Client: The target is a DUF2249 domain-containing protein from Oceanospirillaceae, and its site is a largely helical surface. The binder is a nanobody, numbered sequentially along its chain.

Target: MPQLVHIDVSELEPPEPMATVLKSLQQLESDAALRVYHRRQPFPLFKLLDEMGYAYHCIELNYSEFAIYIWLKNEESLHDFCYQAANQELAS

Starting nanobody: QVQLVESGGGSVQAGGSLRLSCAASGYTESIVAIAWFRQAPGKGDERVAVIFTIVGVTNYADSVKGRFTISQDNAKNTVYLQMNSLKPEDTALYYCASRDFFDADLGYVNWGQGTQVTVSS

Consultant: All structures and binding outcomes here are computed rather than measured. The binder's CDR2 starts against target L22, L48 and M52, while CDR3 reaches target P15, M18 and P44. Target K47 and E51 add charge to this mostly nonpolar patch. Each candidate edits the incumbent, the best binder so far.

Client: Binder I54 rests on target L22 and K23, with a backbone hydrogen bond to Q26. Binder R99 pairs with target E51 near K47, and A104 grazes target P44. Identify the impact of I54T, R99H and A104L on binding strength.

Consultant: Predicted binding strength falls sharply, with no reliable pose, so the start remains the incumbent. Threonine offers less nonpolar surface and histidine probably gives up the salt bridge, but their effects cannot be separated.

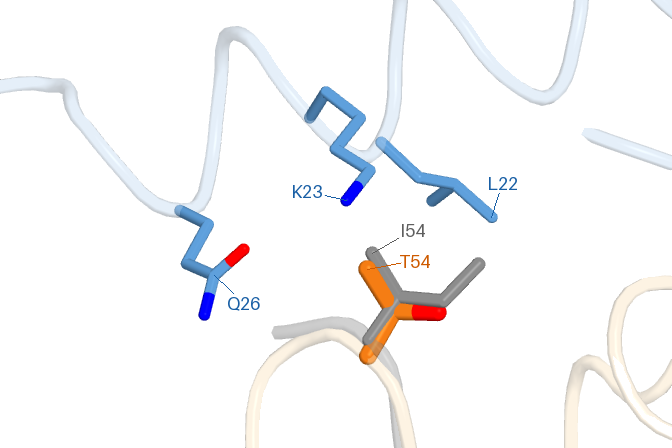
I54T beside target L22, K23 and Q26, with the old side chain gray, the new one orange and target residues blue. The close-ups each come from a single predicted structure, whose polar contacts are dashed; the text goes by what most predictions agree on, which may be fewer bonds.

Client: Binder V57 touches target M52, and F102 touches target P15. Would V57F and F102R likely compromise the hold?

Consultant: Yes, a weaker hold is predicted. Both new residues keep those partners and binder I54 gains packing on target Q26, but binder V55 and F101 leave target L22, and N59 loses its hydrogen bond to the target E51 backbone. Added bulk may displace CDR2.

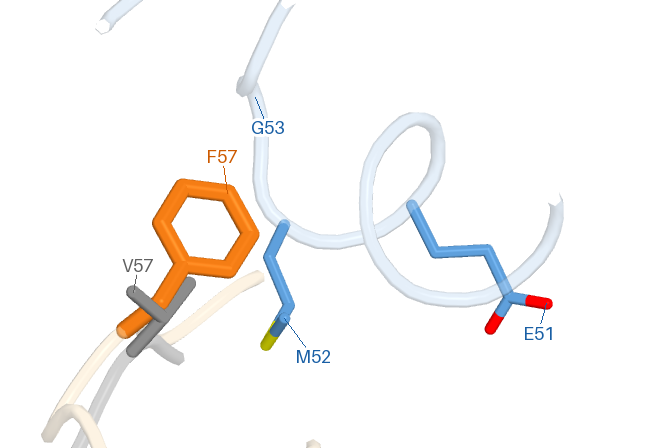
V57F beside target E51, M52 and G53.

Client: Binder F101 covers target P15, M18, A19 and L22, while D105 makes a backbone hydrogen bond to target K47. Say whether F101L with D105G raises binding.

Consultant: It does in the predictions, and this becomes the incumbent. Leucine keeps those contacts except L22, which binder V32 now meets. Glycine has no steady partner. A slimmer, more flexible CDR3 may settle better, though neither edit earns the credit alone.

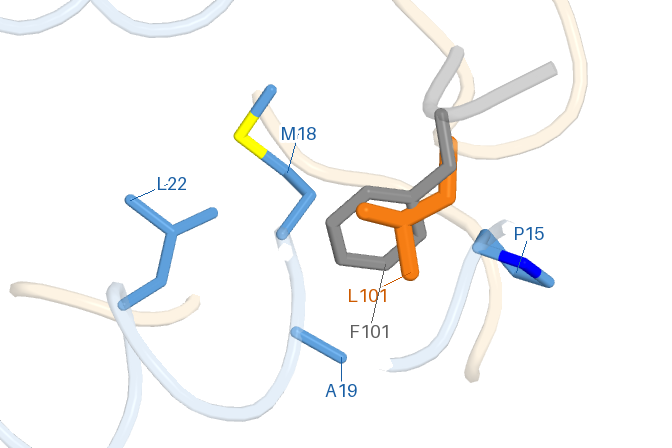
F101L beside target P15, M18, A19 and L22.

Client: Binder I54 lies against target L22 and K23, and L101 against target P15, M18 and A19. How would I54E and L101H change engagement?

Consultant: They greatly weaken modelled engagement, leaving no dependable placement. Burying charged or polar groups against mostly nonpolar surface probably costs too much.

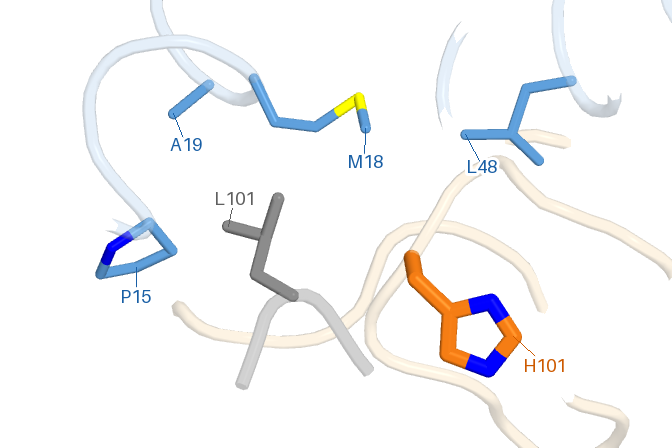
L101H beside target P15, M18, A19 and L48.

Client: Binder F52 contacts target L48, E51 and M52; I54 meets target L22 and K23; V55 meets target L22 and M52. Do F52M, I54Y and V55I do anything to binding at all?

Consultant: Yes, they are predicted to weaken it severely, and no convincing complex forms. All retain substantial nonpolar surface, which suggests that CDR2 needs a particular shape as well.

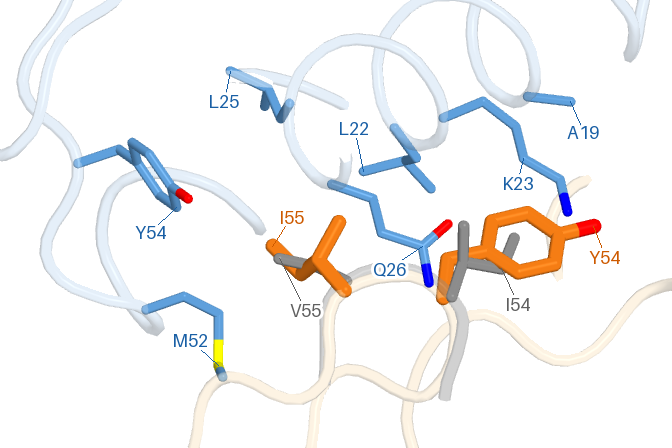
V55I and I54Y near target L22, K23, Q26 and M52.

Client: Binder A33 has no steady contact, V55 touches target L22 and M52, and R99 pairs with target E51 close to K47. Identify the impact of A33D, V55L and R99E.

Consultant: Computed binding strength increases, and all three carry forward. Binder L55 reaches target L25, Q26 and M52, while D33 and E99 only brush target L48. Binder I54 trades target K23 for Q26, and L106 leaves target L48. Leucine's reach may help, as may relief of repulsion from target K47, despite the lost salt bridge.

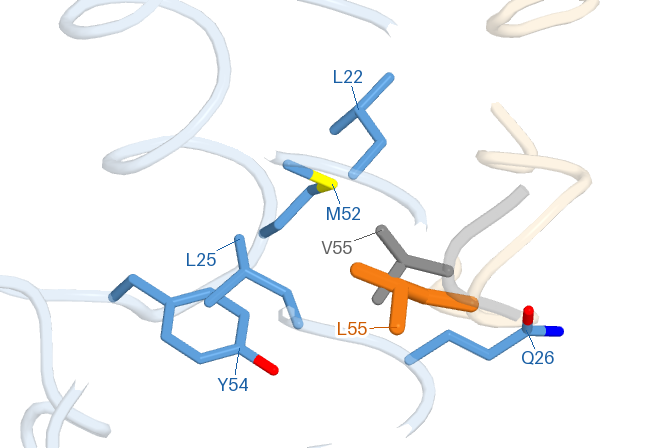
V55L beside target L22, L25, Q26, M52 and Y54.

Client: Binder L101 now sits on target P15 and A19, and G105 skims target P44, K47 and L48. Would L101P and G105K likely compromise the hold?

Consultant: Yes, the predicted loss is large. Proline touches target M18 instead and lysine finds no lasting partner, though binder I54 regains target K23. Proline may distort the loop, and lysine may be repelled by target K47.

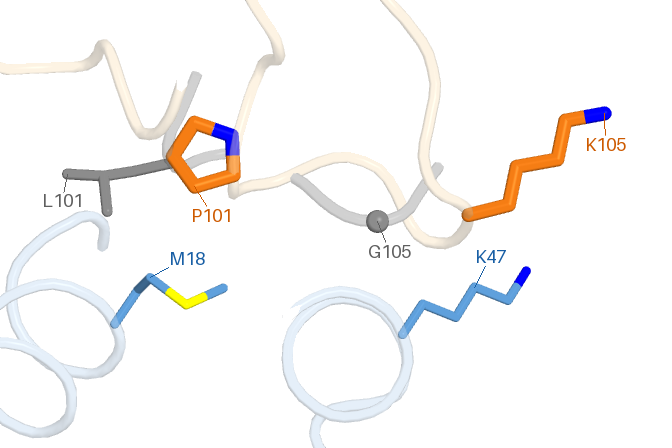
L101P and G105K with target M18 and K47.

Client: Binder F52 meets target E51 and M52, I54 meets target L22 and Q26, and V57 meets target M52. Say whether F52L, I54P and V57N raise binding.

Consultant: They don't; predicted binding drops steeply, with no credible pose. Proline could disturb the backbone hydrogen bond to target Q26, while the other edits reduce the nonpolar cover over target M52.

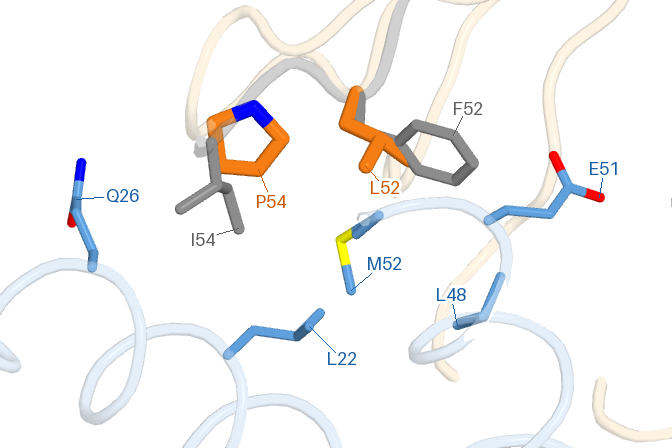
F52L and I54P near target L22, Q26, E51 and M52.

Client: Binder E99 grazes target L48, L101 touches target P15 and A19, and F102 touches target P14 and P15. How would E99N, L101I and F102Y change engagement?

Consultant: They weaken expected engagement. Asparagine still grazes target L48, isoleucine adds M18, and tyrosine keeps only P15. Binder V32 moves from target L22 to L48, and L106 loses target P44, suggesting that even modest edits can reseat the loops.

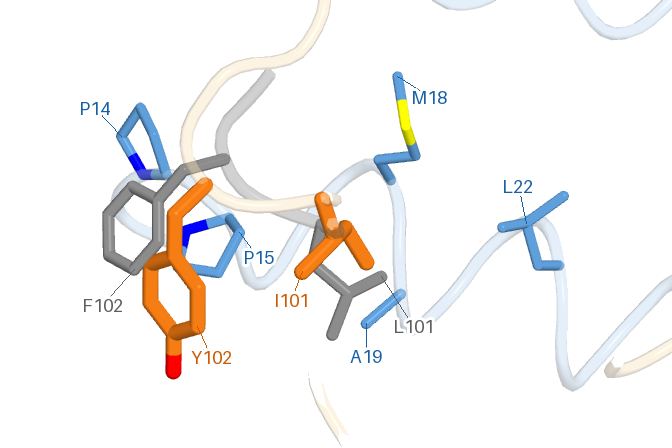
L101I and F102Y near target P14, P15, M18 and A19.

Client: Binder D33 brushes target L48, and G105 lightly meets target P44, K47 and L48. Do D33T and G105Q do anything to binding?

Consultant: Yes, they weaken it in the predictions. Threonine just reaches target L48, and glutamine P44. Binder E99 gains a salt bridge to target K47, and L106 gains target M18 and L48. However, binder V32, I54 and L101 lose packing on target L22, Q26 and A19 respectively, which may outweigh the gains.

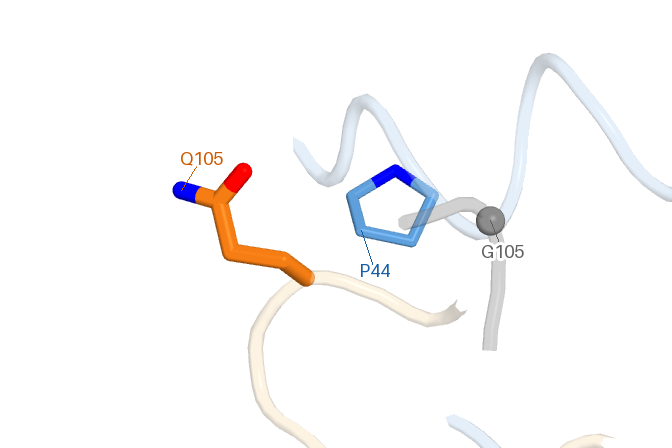
G105Q beside target P44.

Client: Binder F52 rests on target E51 and M52, and L55 on target L25, Q26 and M52. Identify the impact of F52P and L55F.

Consultant: Modelled binding strength decreases greatly, and the placement is uncertain. Proline removes the aromatic ring and constrains the backbone; a ring at binder position 55 apparently cannot compensate.

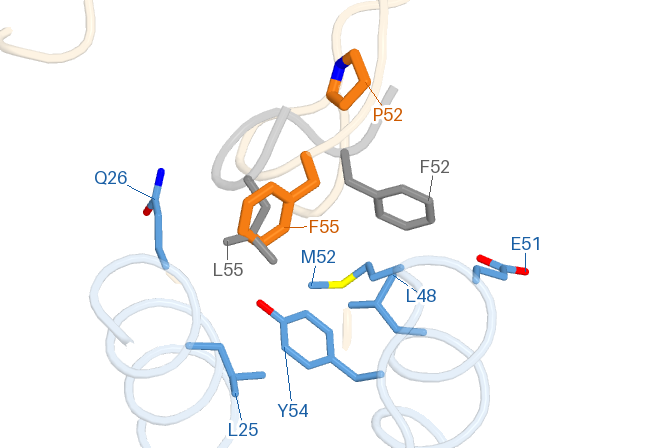
L55F and F52P near target L25, Q26, E51 and M52.

Client: Binder V57 contacts target M52, and L101 contacts target P15 and A19. Would V57A and L101F likely compromise the hold?

Consultant: Yes, a much weaker hold is expected. Alanine keeps target M52, phenylalanine adds M18 and L22, and binder L55 gains target Y54. Yet binder V32 shifts from target L22 to L48, and L106 leaves target P44. The ring may crowd V32 out, though the contacts hardly explain so large a drop.

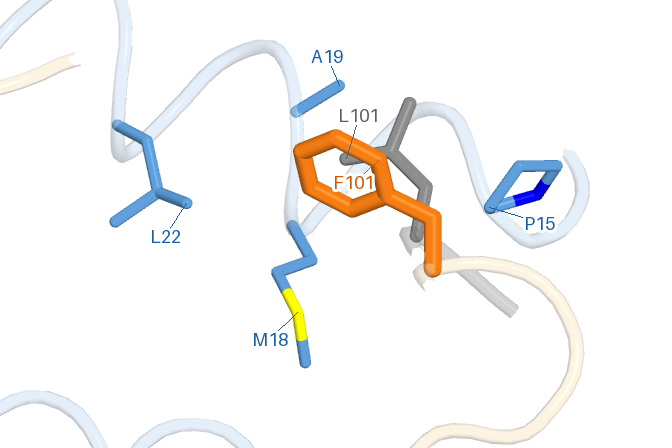
L101F beside target P15, M18, A19 and L22.

Client: Binder D33 grazes target L48, F52 lies on target E51 and M52, and G105 skims target P44, K47 and L48. Say whether D33G, F52M and G105S raise binding.

Consultant: They don't; computed binding is far lower, without a trustworthy pose. Flexible methionine may be a poor substitute for a flat ring, although F52M again comes with other edits.

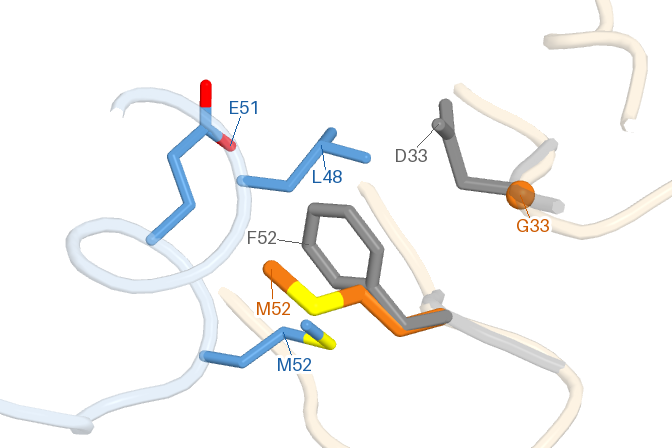
F52M and D33G near target L48, E51 and M52.

Client: Binder F102 touches target P14 and P15, while binder D103 has no steady partner. How would F102W and D103S change engagement?

Consultant: They strengthen predicted engagement, giving a new incumbent. Tryptophan rests only on target P15 and serine makes no lasting contact, so the contacts don't explain the gain. A broader ring against proline, or removal of a loop charge, might contribute.

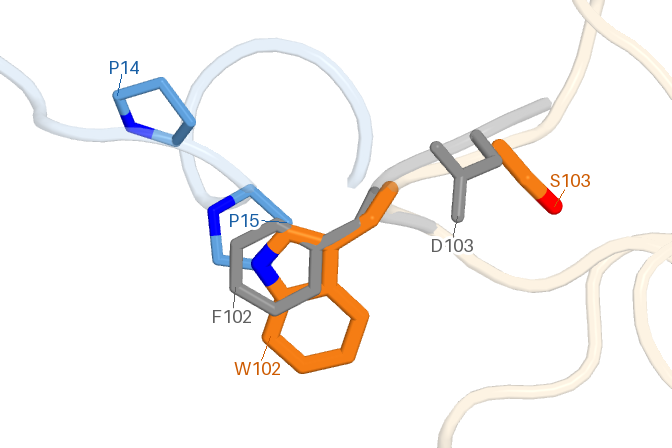
F102W and D103S near target P14 and P15.

Client: Binder L101 meets target P15 and A19, A104 now rests on target L48, and G105 brushes target P44, K47 and L48. Do L101F, A104P and G105D do anything to binding?

Consultant: Yes, they greatly weaken modelled binding. Phenylalanine adds target M18 and L22, proline meets M18 and P44, and aspartate grazes P44. Binder E99 pairs with target K47, but V32 again loses target L22. A bulkier, stiffer CDR3 may fit less well.

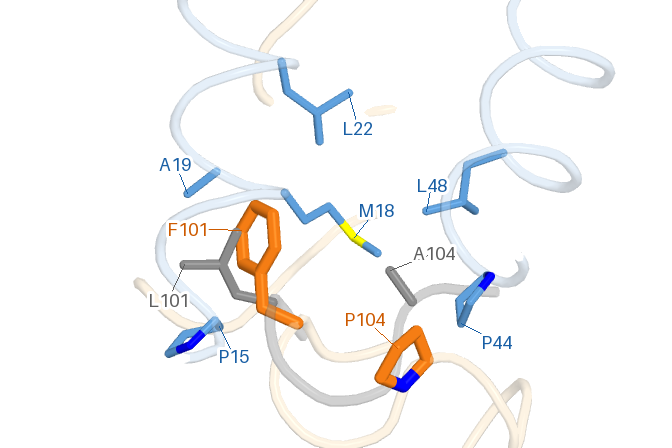
L101F and A104P near target M18, L22, P44 and L48.

Client: Binder I54 holds target L22 and Q26, L101 touches target P15 and A19, and L106 touches target P44. Identify the impact of I54L, L101Y and L106W.

Consultant: Predicted binding strength falls steeply, and no clear pose emerges. The larger rings may overcrowd CDR3, and leucine's different branching may not reproduce isoleucine's fit.

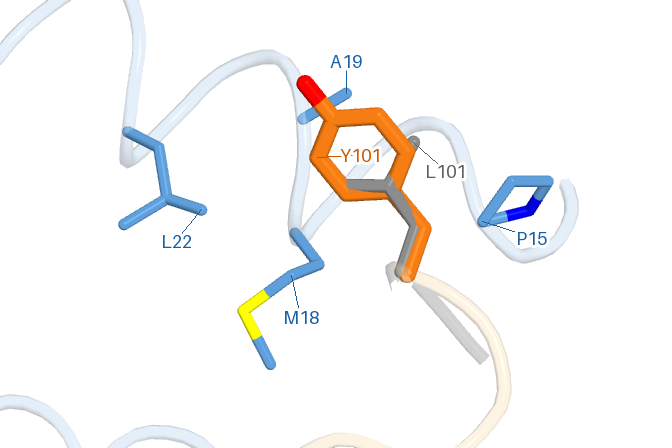
L101Y beside target P15, M18, A19 and L22.

Client: Binder F52 covers target L48, E51 and M52, and A104 also meets target L48. Would F52N and A104G likely compromise the hold?

Consultant: Yes, severely according to the predictions, with no settled placement. Both edits remove nonpolar surface facing target L48, a plausible cause.

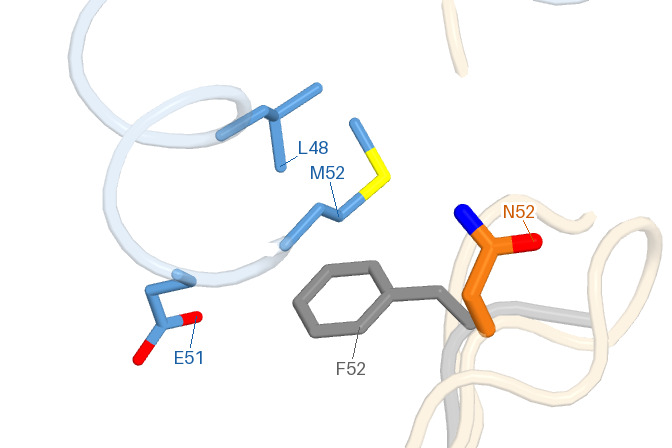
F52N beside target L48, E51 and M52.

Client: Binder F52 contacts target L48, E51 and M52; L55 contacts target L25, Q26, M52 and Y54; N59 hydrogen-bonds to the target E51 backbone. Say whether F52H, L55Y and N59H raise binding.

Consultant: They don't; expected binding is much lower, and the pose is unresolved. More polar rings may suit the surface around target M52 poorly, and histidine may not reproduce asparagine's hydrogen bond.

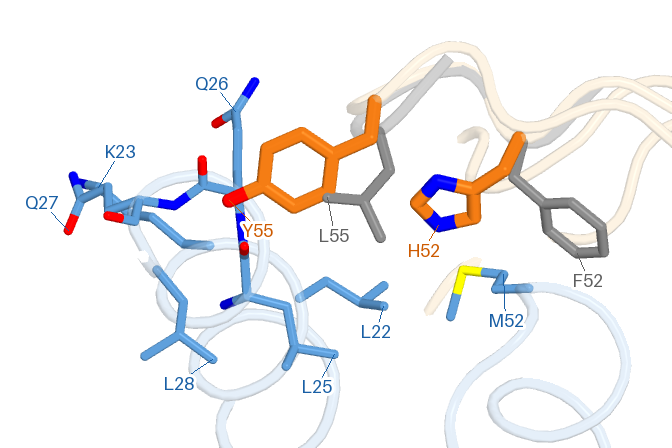
L55Y and F52H near target L22, L25, Q26 and M52.

Client: Which design comes out best overall?

Consultant: The incumbent carrying A33D, V55L, R99E, F101L, F102W, D103S and D105G. It is predicted to bind far better than the start, with a confidently modelled interface.

Final sequence: QVQLVESGGGSVQAGGSLRLSCAASGYTESIVDIAWFRQAPGKGDERVAVIFTILGVTNYADSVKGRFTISQDNAKNTVYLQMNSLKPEDTALYYCASEDLWSAGLGYVNWGQGTQVTVSS

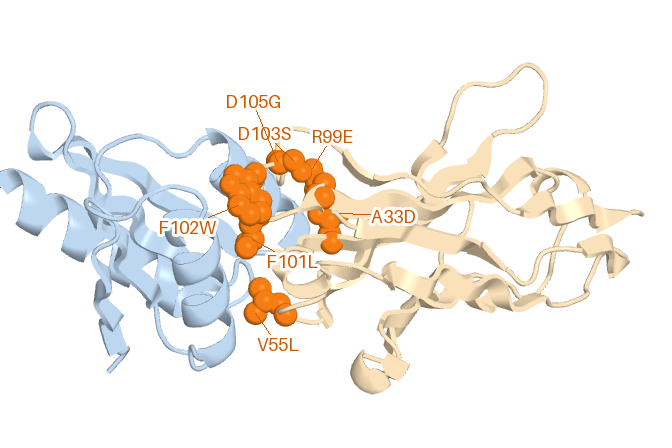
The final complex, with the target pale blue, the binder pale orange and side chains that differ from the start as orange spheres.

Client: What does this target want from a binder?

Consultant: The predictions favor a closely fitted, nonpolar CDR2: aromatic F52 over target L48, E51 and M52; branched I54 on target L22, with its backbone bonded to Q26; L55 reaching target L25 and Y54; and V57 on target M52. Binder N59 bonds to the backbone of target E51, whose side chain pairs with the binder's framework R47.

In CDR3 they favor leucine at 101 on target P15 and A19, leaving target L22 to binder V32, and tryptophan at 102 on target P15. Small A104 meets target L48, G105 presumably keeps the loop flexible, and L106 meets target P44. Acidic residues at binder 33 and 99 accompany a gain, perhaps through charge near target K47.

They argue against replacing binder F52 or I54, since every candidate without a reliable pose changes at least one. They also disfavor rings at 101, side chains at 105 and new prolines in these loops. Because the edits come in groups, these preferences are inferences, but overall fit appears to matter more than extra contacts or a new salt bridge.